# Designing a minibinder for the ribonuclease P protein

The target is the protein component of bacterial ribonuclease P.

Target sequence: MSSQELPATERIRRRPEFQRVYDTGARAHGKFMTVFTVANGGRSARLGVAATRKIGSAVERNRAKRLAREIFRRHKVAVGLDIVVVPRREMLHAPFANLEADYQSTLQRCGRGSSSARPARSHRPRPAKSV

Starting binder: MTLREGLIAARAQVPENMARSYLVEDPEDRSDYQEILRHLDEAVSRYVGGIGDEEAVLAHIREILRAAEDVLIDEPALAEERREAGELRAAV

Backbone model:
């Protein structure tokens, strides 16, 4: 699988940016990942990946991040949307095509939820960069 | 240089790379990179010692090196380390 990098301008990197998406975004659960989205007011989509220690070792967490970045790169969204993917451990063992389908289906469901599902109280964020 | 020699040399660099890991500013990335370096040390040791299935150990080393590349993506002070990890991974 090609490992082209996402440009920094397409990555969500800082904790407050993740927190904004968690606090104000729509959420959907897939088989291999949870997806949060929020409009960013810009022209292009950005990806953040929150790979928690529940996935496993640093090697496994970074592999999950790499998979999510590849999926995003192959399935670019044409509008200004901040997307946070929270991988589950099962993502590491699934065929890539299944991950692609799950991402697209989950992202679609996220967009079909009312325009901004703001989980003001009931969620507990797990940012990739928890500091 | 053979693949074996390259992996041995990379393992020999782990103590220096560990010392330089403190140039990684984000604490979670720094912790991840340090963990990745420990995995590399152990995995190369297994390869050199002939422990376990060789193809599986080499596949694991490839993944460790990819993780090193990924964790250093935004670390210009460690750009050479990132490049070296990628070159070694391509050889594995």
């Amino acid at each position: 699988m090609s490992s082209q990098e996402l440009p920094a301008t397409e990555r969500i990197r800082r904790r407050p940016e993740f927190q904004r998406v968690y606090d104000t975004g729509a959420r959907a659960h897939g088989k291999f990942m949870t997806v949060f989205t929020v409009a960013n007011g810009g022209r292009s989509a950005r990806l953040g990946v929150a790979a928690t220690r529940k996935i496993g070792s640093a090697v496994e967490r970074n592999r999950a991040k790499r998979l999510a970045r590849e999926i995003f790169r192959r399935h670019k969204v044409a509008v200004g949307l901040d997307i946070v993917v929270v991988p589950r451990r099962e993502m590491l063992h699934a065929p890539f095509a299944n991950l692609e389908a799950d991402y697209q289906s989950t992202l679609q469901r996220c967009g079909r939820g009312s325009s901004s599902a703001r989980p003001a109280r009931s969620h507990r964020p797990r940012p990739a960069k928890s500091v | 240089m053979t693949l074996r020699e390259g992996l041995i040399a990379a393992r020999a660099q782990v103590p220096e790379n560990m010392a330089r890991s403190y140039l990684v500013e984000d604490p979670e990335d720094r912790s991840d990179y340090q963990e990745i370096l420990r995995h590399l040390d152990e995995a190369v040791s297994r390869y050199v010692g002939g422990i376990g299935d060789e193809e599986a150990v080499l596949a694991h080393i490839r993944e460790i090196l990819r993780a090193a590349e990924d964790v250093l993506i935004d670390e210009p002070a460690l750009a050479e380390e990132r490049r070296e990890a990628g070159e070694l991974r391509a050889a594995v």

Every structure and every verdict on binding here comes from computation, not from experiment.

## Trial 1

Problem: The starting binder is our first reference. Its D29, on helix 2, forms a salt bridge with target K129. What does D29F do?

Solution: The modelled interaction gets weaker. F29 rests against K129 but cannot pair with its charge, and the packing apparently makes a poor substitute.

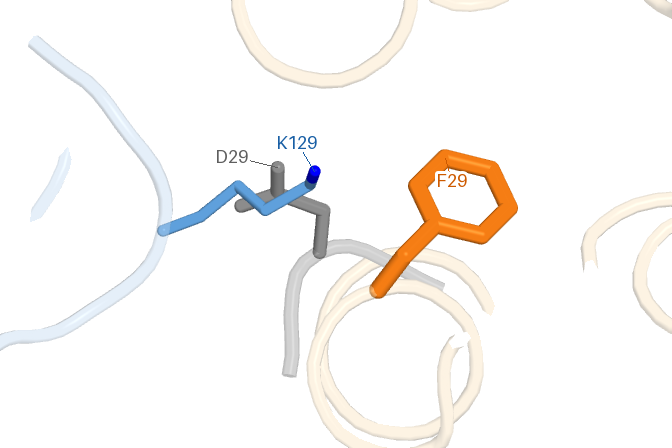
D29F beside target K129, with the old side chain gray, the new one orange and target residues blue. In every panel, a dashed line is a polar contact in that particular model; the description keeps to bonds found in a majority of the models.

## Trial 2

Problem: Binder S31, on helix 2, grazes target R53, while A90, on helix 4, has no lasting contact. What follows from S31A with A90E?

Solution: The ranking hardly moves. Neither new residue engages the target steadily, so both positions seem peripheral.

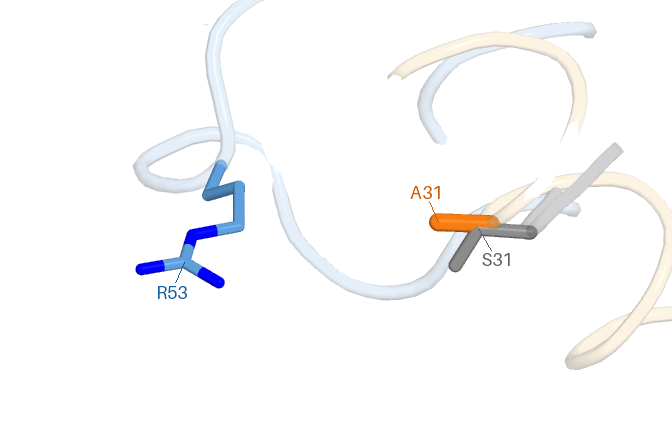
S31A near target R53.

## Trial 3

Problem: On helix 2, binder D32 and E35 both pair with target R61 and lie against A58. E35 also touches target S57 and hydrogen-bonds to the A58 backbone. How do D32G and E35K fare together?

Solution: The design ranks far lower, and no reliable bound arrangement emerges. Both acidic partners of R61 are gone, lysine may repel it, and glycine may loosen the helix, but we cannot divide the blame.

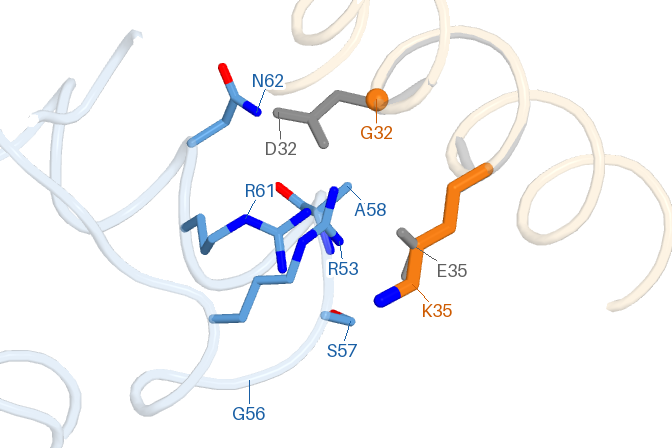
D32G and E35K laid onto the reference pose, near target S57, A58 and R61.

## Trial 4

Problem: On helix 3, binder A67 sits against target V59 and N62, while D70 touches N62 and pairs with target R66 and R69. What happens with A67Y and D70Y?

Solution: The modelled interaction gets much weaker, and the binder cannot be placed with confidence. Two large rings may crowd this patch, and the lost negative charge could matter as well.

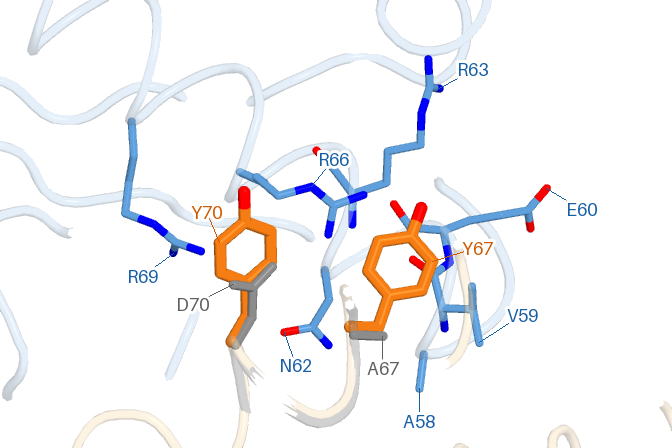
A67Y and D70Y overlaid on the reference pose, near target V59, N62, R66 and R69.

## Trial 5

Problem: What if the same alanine, beside target V59 and N62, changes alone through A67V?

Solution: It ranks about level with the reference. V67 keeps both neighbours. Elsewhere, binder E28 gains contact with target A128 and D70 hydrogen-bonds to N62, but D70 loses target R66, and binder I36 and H39 lose A58 and V59 respectively. These shifts may cancel out.

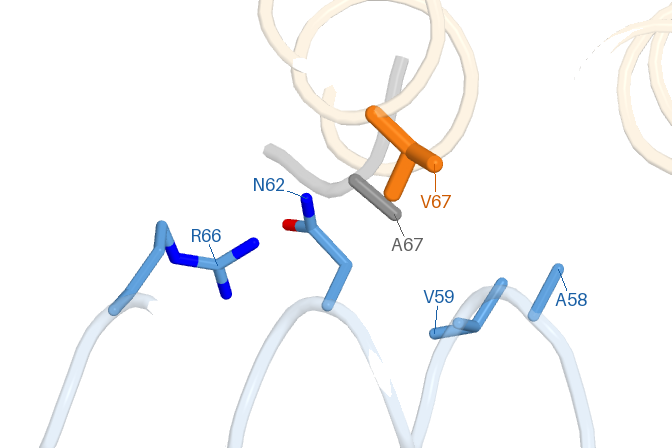
A67V among target A58, V59, N62 and R66.

## Trial 6

Problem: Return to binder D29 and its salt bridge with target K129. Where does D29E land?

Solution: The modelled interaction is essentially unchanged, although E29 only brushes K129. Since phenylalanine does worse, negative charge here may count for more than one exact pairing.

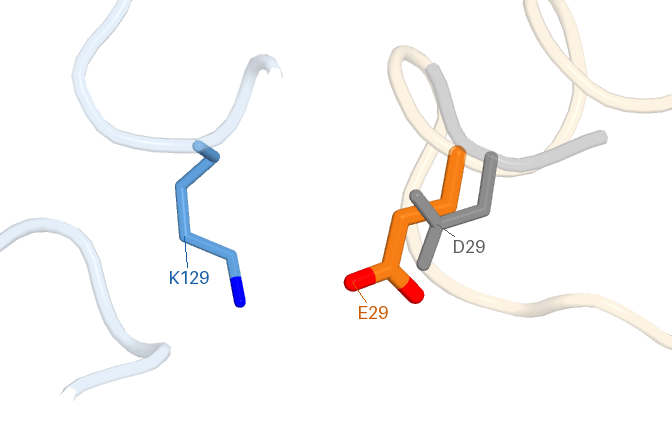
D29E beside target K129.

## Trial 7

Problem: Binder E35 reaches target S57, the A58 backbone and R61. What is the effect of E35N?

Solution: This variant ranks lower. Shorter and neutral, N35 merely skims A58. New links from binder D29 to target K65 and from D32 to N62 apparently fail to replace glutamate's reach and charge.

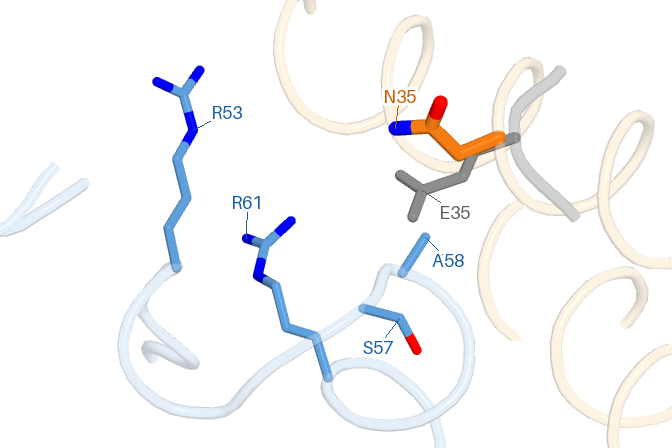
E35N near target S57, A58 and R61.

## Trial 8

Problem: Binder E28, on helix 2, lies along target K129 and S130 and hydrogen-bonds to the S130 backbone. D70 pairs with target R66 and R69. What do E28L and D70Q bring?

Solution: The result is a weaker modelled interaction. L28 only grazes target R15, and Q70 touches N62 and R69 without salt bridges. Binder D29 and D32 gain the same links as in trial 7. Losing either acid could explain the drop.

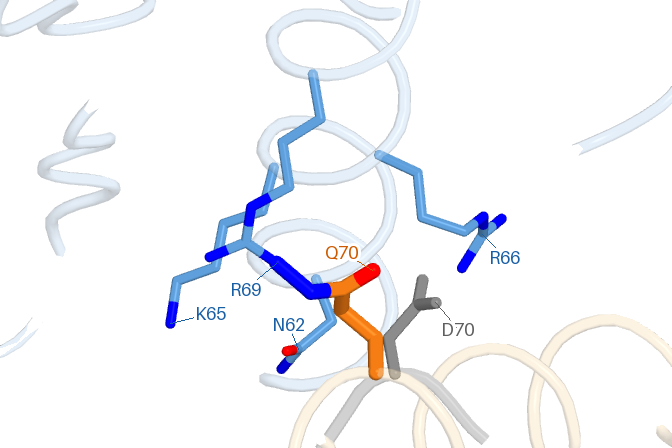
D70Q among target N62, K65, R66 and R69.

## Trial 9

Problem: Binder D74, in the loop after helix 3, pairs with target R11 and R13, much as D70 does with target R66 and R69. How does D70P with D74N compare?

Solution: It falls far down the ranking, with no dependable pose. Proline may distort helix 3, and four arginines lose acidic partners, though neither mutation is tested alone.

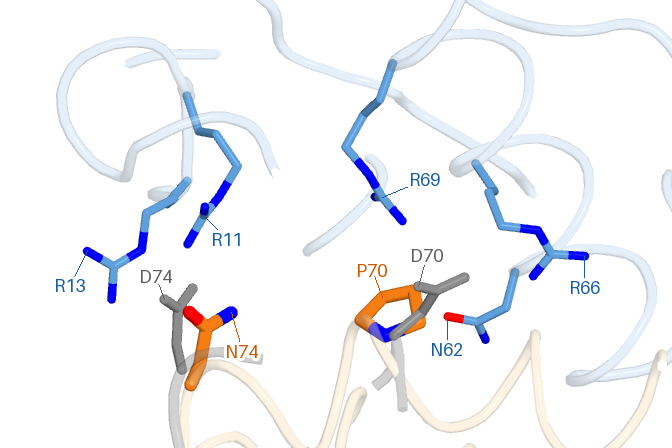
D70P and D74N placed on the reference pose, near target R11, R13, R66 and R69.

## Trial 10

Problem: Binder H39, on helix 2, contacts target V59, and loop residue I73 contacts target E5 and R11. What comes of H39Y and I73Q?

Solution: The modelled interaction holds about steady. Y39 shifts to target S57, while Q73 lightly meets E5, L6, R11 and R69. Both sites may be tolerant, or the effects may offset each other.

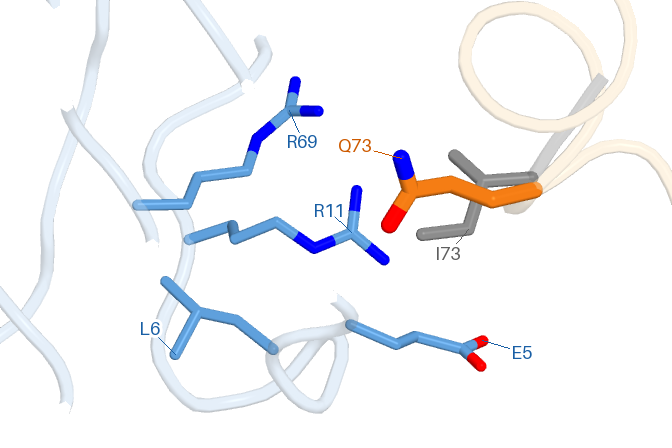
I73Q near target E5, L6, R11 and R69.

## Trial 11

Problem: Consider again binder A67, against target V59 and N62. What does A67S do?

Solution: The rank is much the same. S67 keeps only N62, and binder E63 gains packing against target R63. Position 67 seems to accept several small side chains, polar or not.

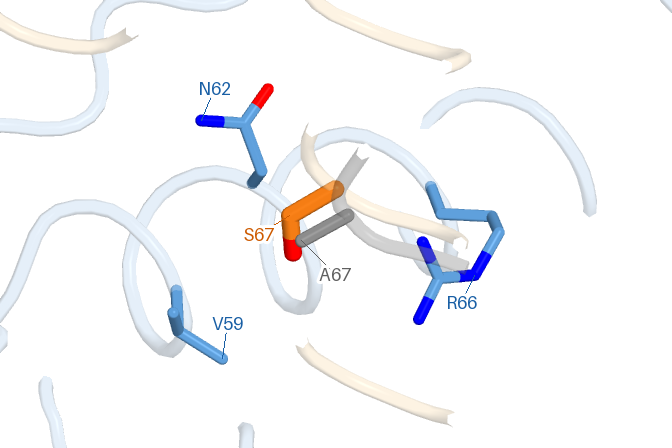
A67S beside target V59, N62 and R66.

## Trial 12

Problem: Binder I8 and E16, on helix 1, have no persistent target contact. What should we expect from I8R with E16S?

Solution: The design ranks higher and becomes the reference, carrying both mutations forward. Neither R8 nor S16 holds onto the target, so their contacts do not explain the gain.

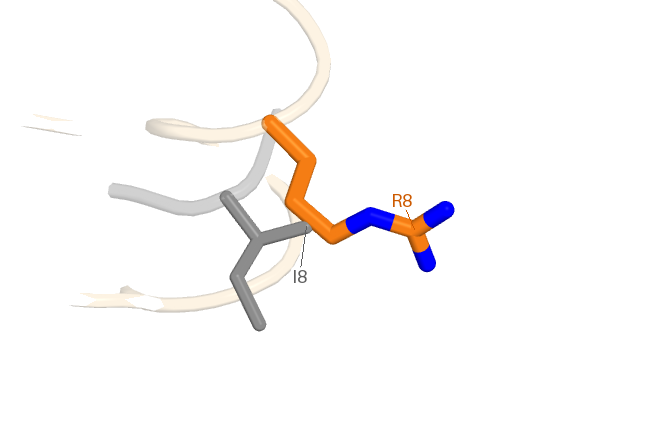
I8R, with no target residue close enough to draw.

## Trial 13

Problem: In this reference, binder E28 pairs with target R15, and E63, on helix 3, with target R66. What happens under E28T and E63D?

Solution: The modelled interaction weakens sharply. T28 scarcely reaches R15, and D63 only skims target V59. Both salt bridges vanish, suggesting that aspartate is too short despite its charge, but either mutation could drive the loss.

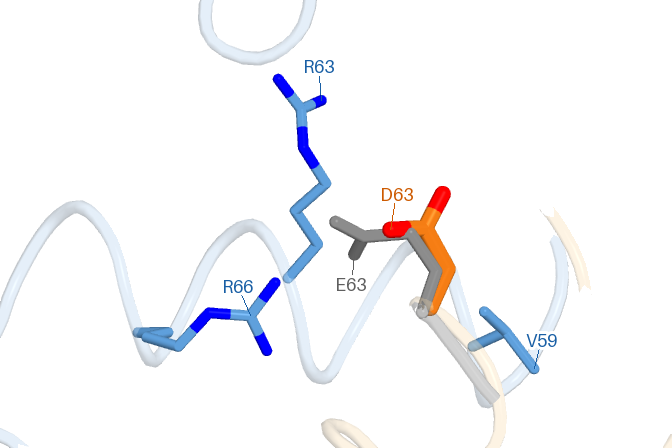
E63D near target V59, R63 and R66.

## Trial 14

Problem: Binder I73 rests against target E5 and R11. How does I73M fare?

Solution: The modelled interaction gets stronger, and M73 joins the reference. It packs against R11 alone. Flexible, nonpolar methionine may fit the arginine's hydrocarbon stem better than branched isoleucine, though no new contact confirms this.

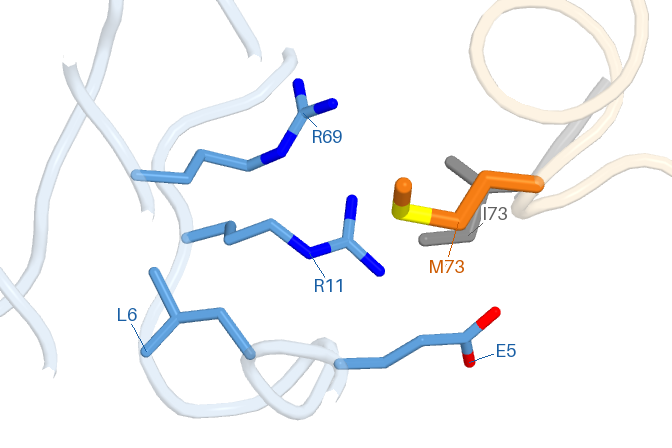
I73M near target E5, L6, R11 and R69.

## Trial 15

Problem: On helix 3, binder E63 pairs with target R66, and V71 brushes target N62. What about E63G with V71S?

Solution: The pair ranks far lower. G63 hardly meets target V59, S71 still brushes N62, and binder D70 loses its bridge to target R69. Lost charge pairing and a less stable helix are both plausible causes.

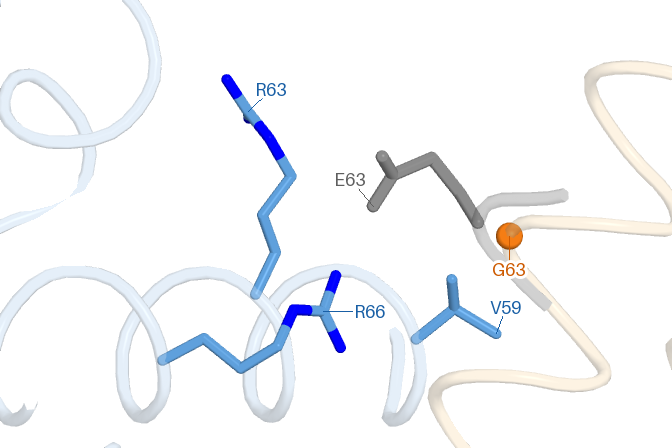
E63G near target V59, R63 and R66.

## Trial 16

Problem: Binder R66, on helix 3, lies against the target's own R66, like charge beside like. Binder Q13, on helix 1, makes no steady contact. What do Q13N and R66W change?

Solution: The ranking stays about even, and the reference is kept. W66 still lies against target R66, and N13 remains unengaged. Perhaps the apparent repulsion costs little.

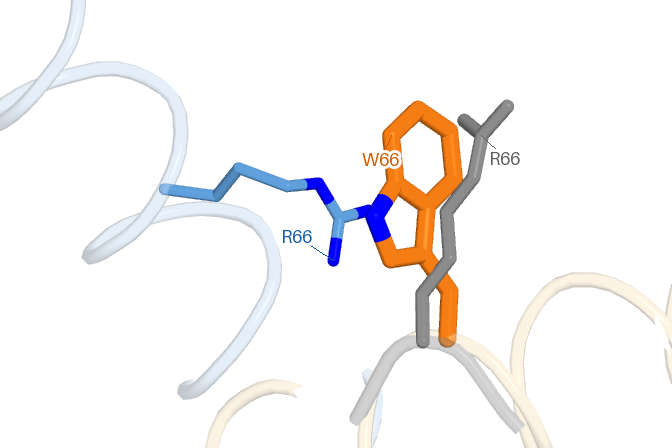
Binder mutation R66W beside target R66.

## What this target wants

The best design comes from trial 14 and carries I8R, E16S and I73M. It ranks far higher than the start, with a confidently predicted interface.

Final binder: MTLREGLRAARAQVPSNMARSYLVEDPEDRSDYQEILRHLDEAVSRYVGGIGDEEAVLAHIREILRAAEDVLMDEPALAEERREAGELRAAV

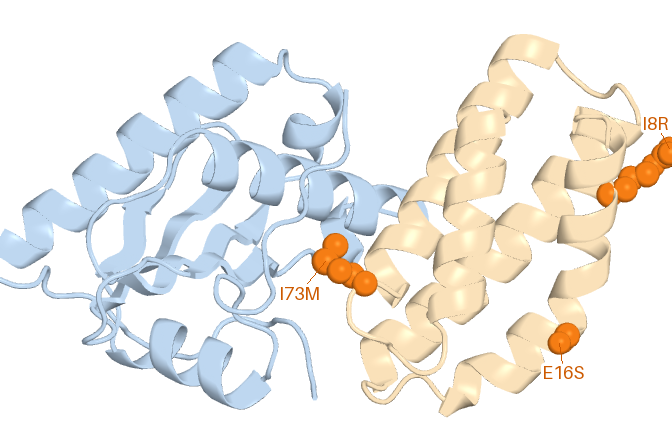
The final complex, with the target pale blue, the binder pale orange and side chains that differ from the start as orange spheres.

The predictions favor an acidic binder face against this basic target. On helix 2, the clearest evidence supports glutamate at 35, reaching target R61 and the A58 backbone, and either acid at 29, near target K129. Paired mutations also argue, less directly, for keeping binder E28 by the target's tail, D32 at target R61, E63 at target R66, D70 at target R66 and R69, and D74 at target R11 and R13.

Among these charges, the predictions favor methionine at binder position 73 and accept alanine, serine or valine at 67. I8R and E16S are favored as a pair, for reasons unknown. Avoid neutralizing or reversing the interface acids, and be wary of shortening them. Glycine or proline in the contacting helices, and tyrosines at 67 and 70, appear only in double mutants, all of which rank far lower.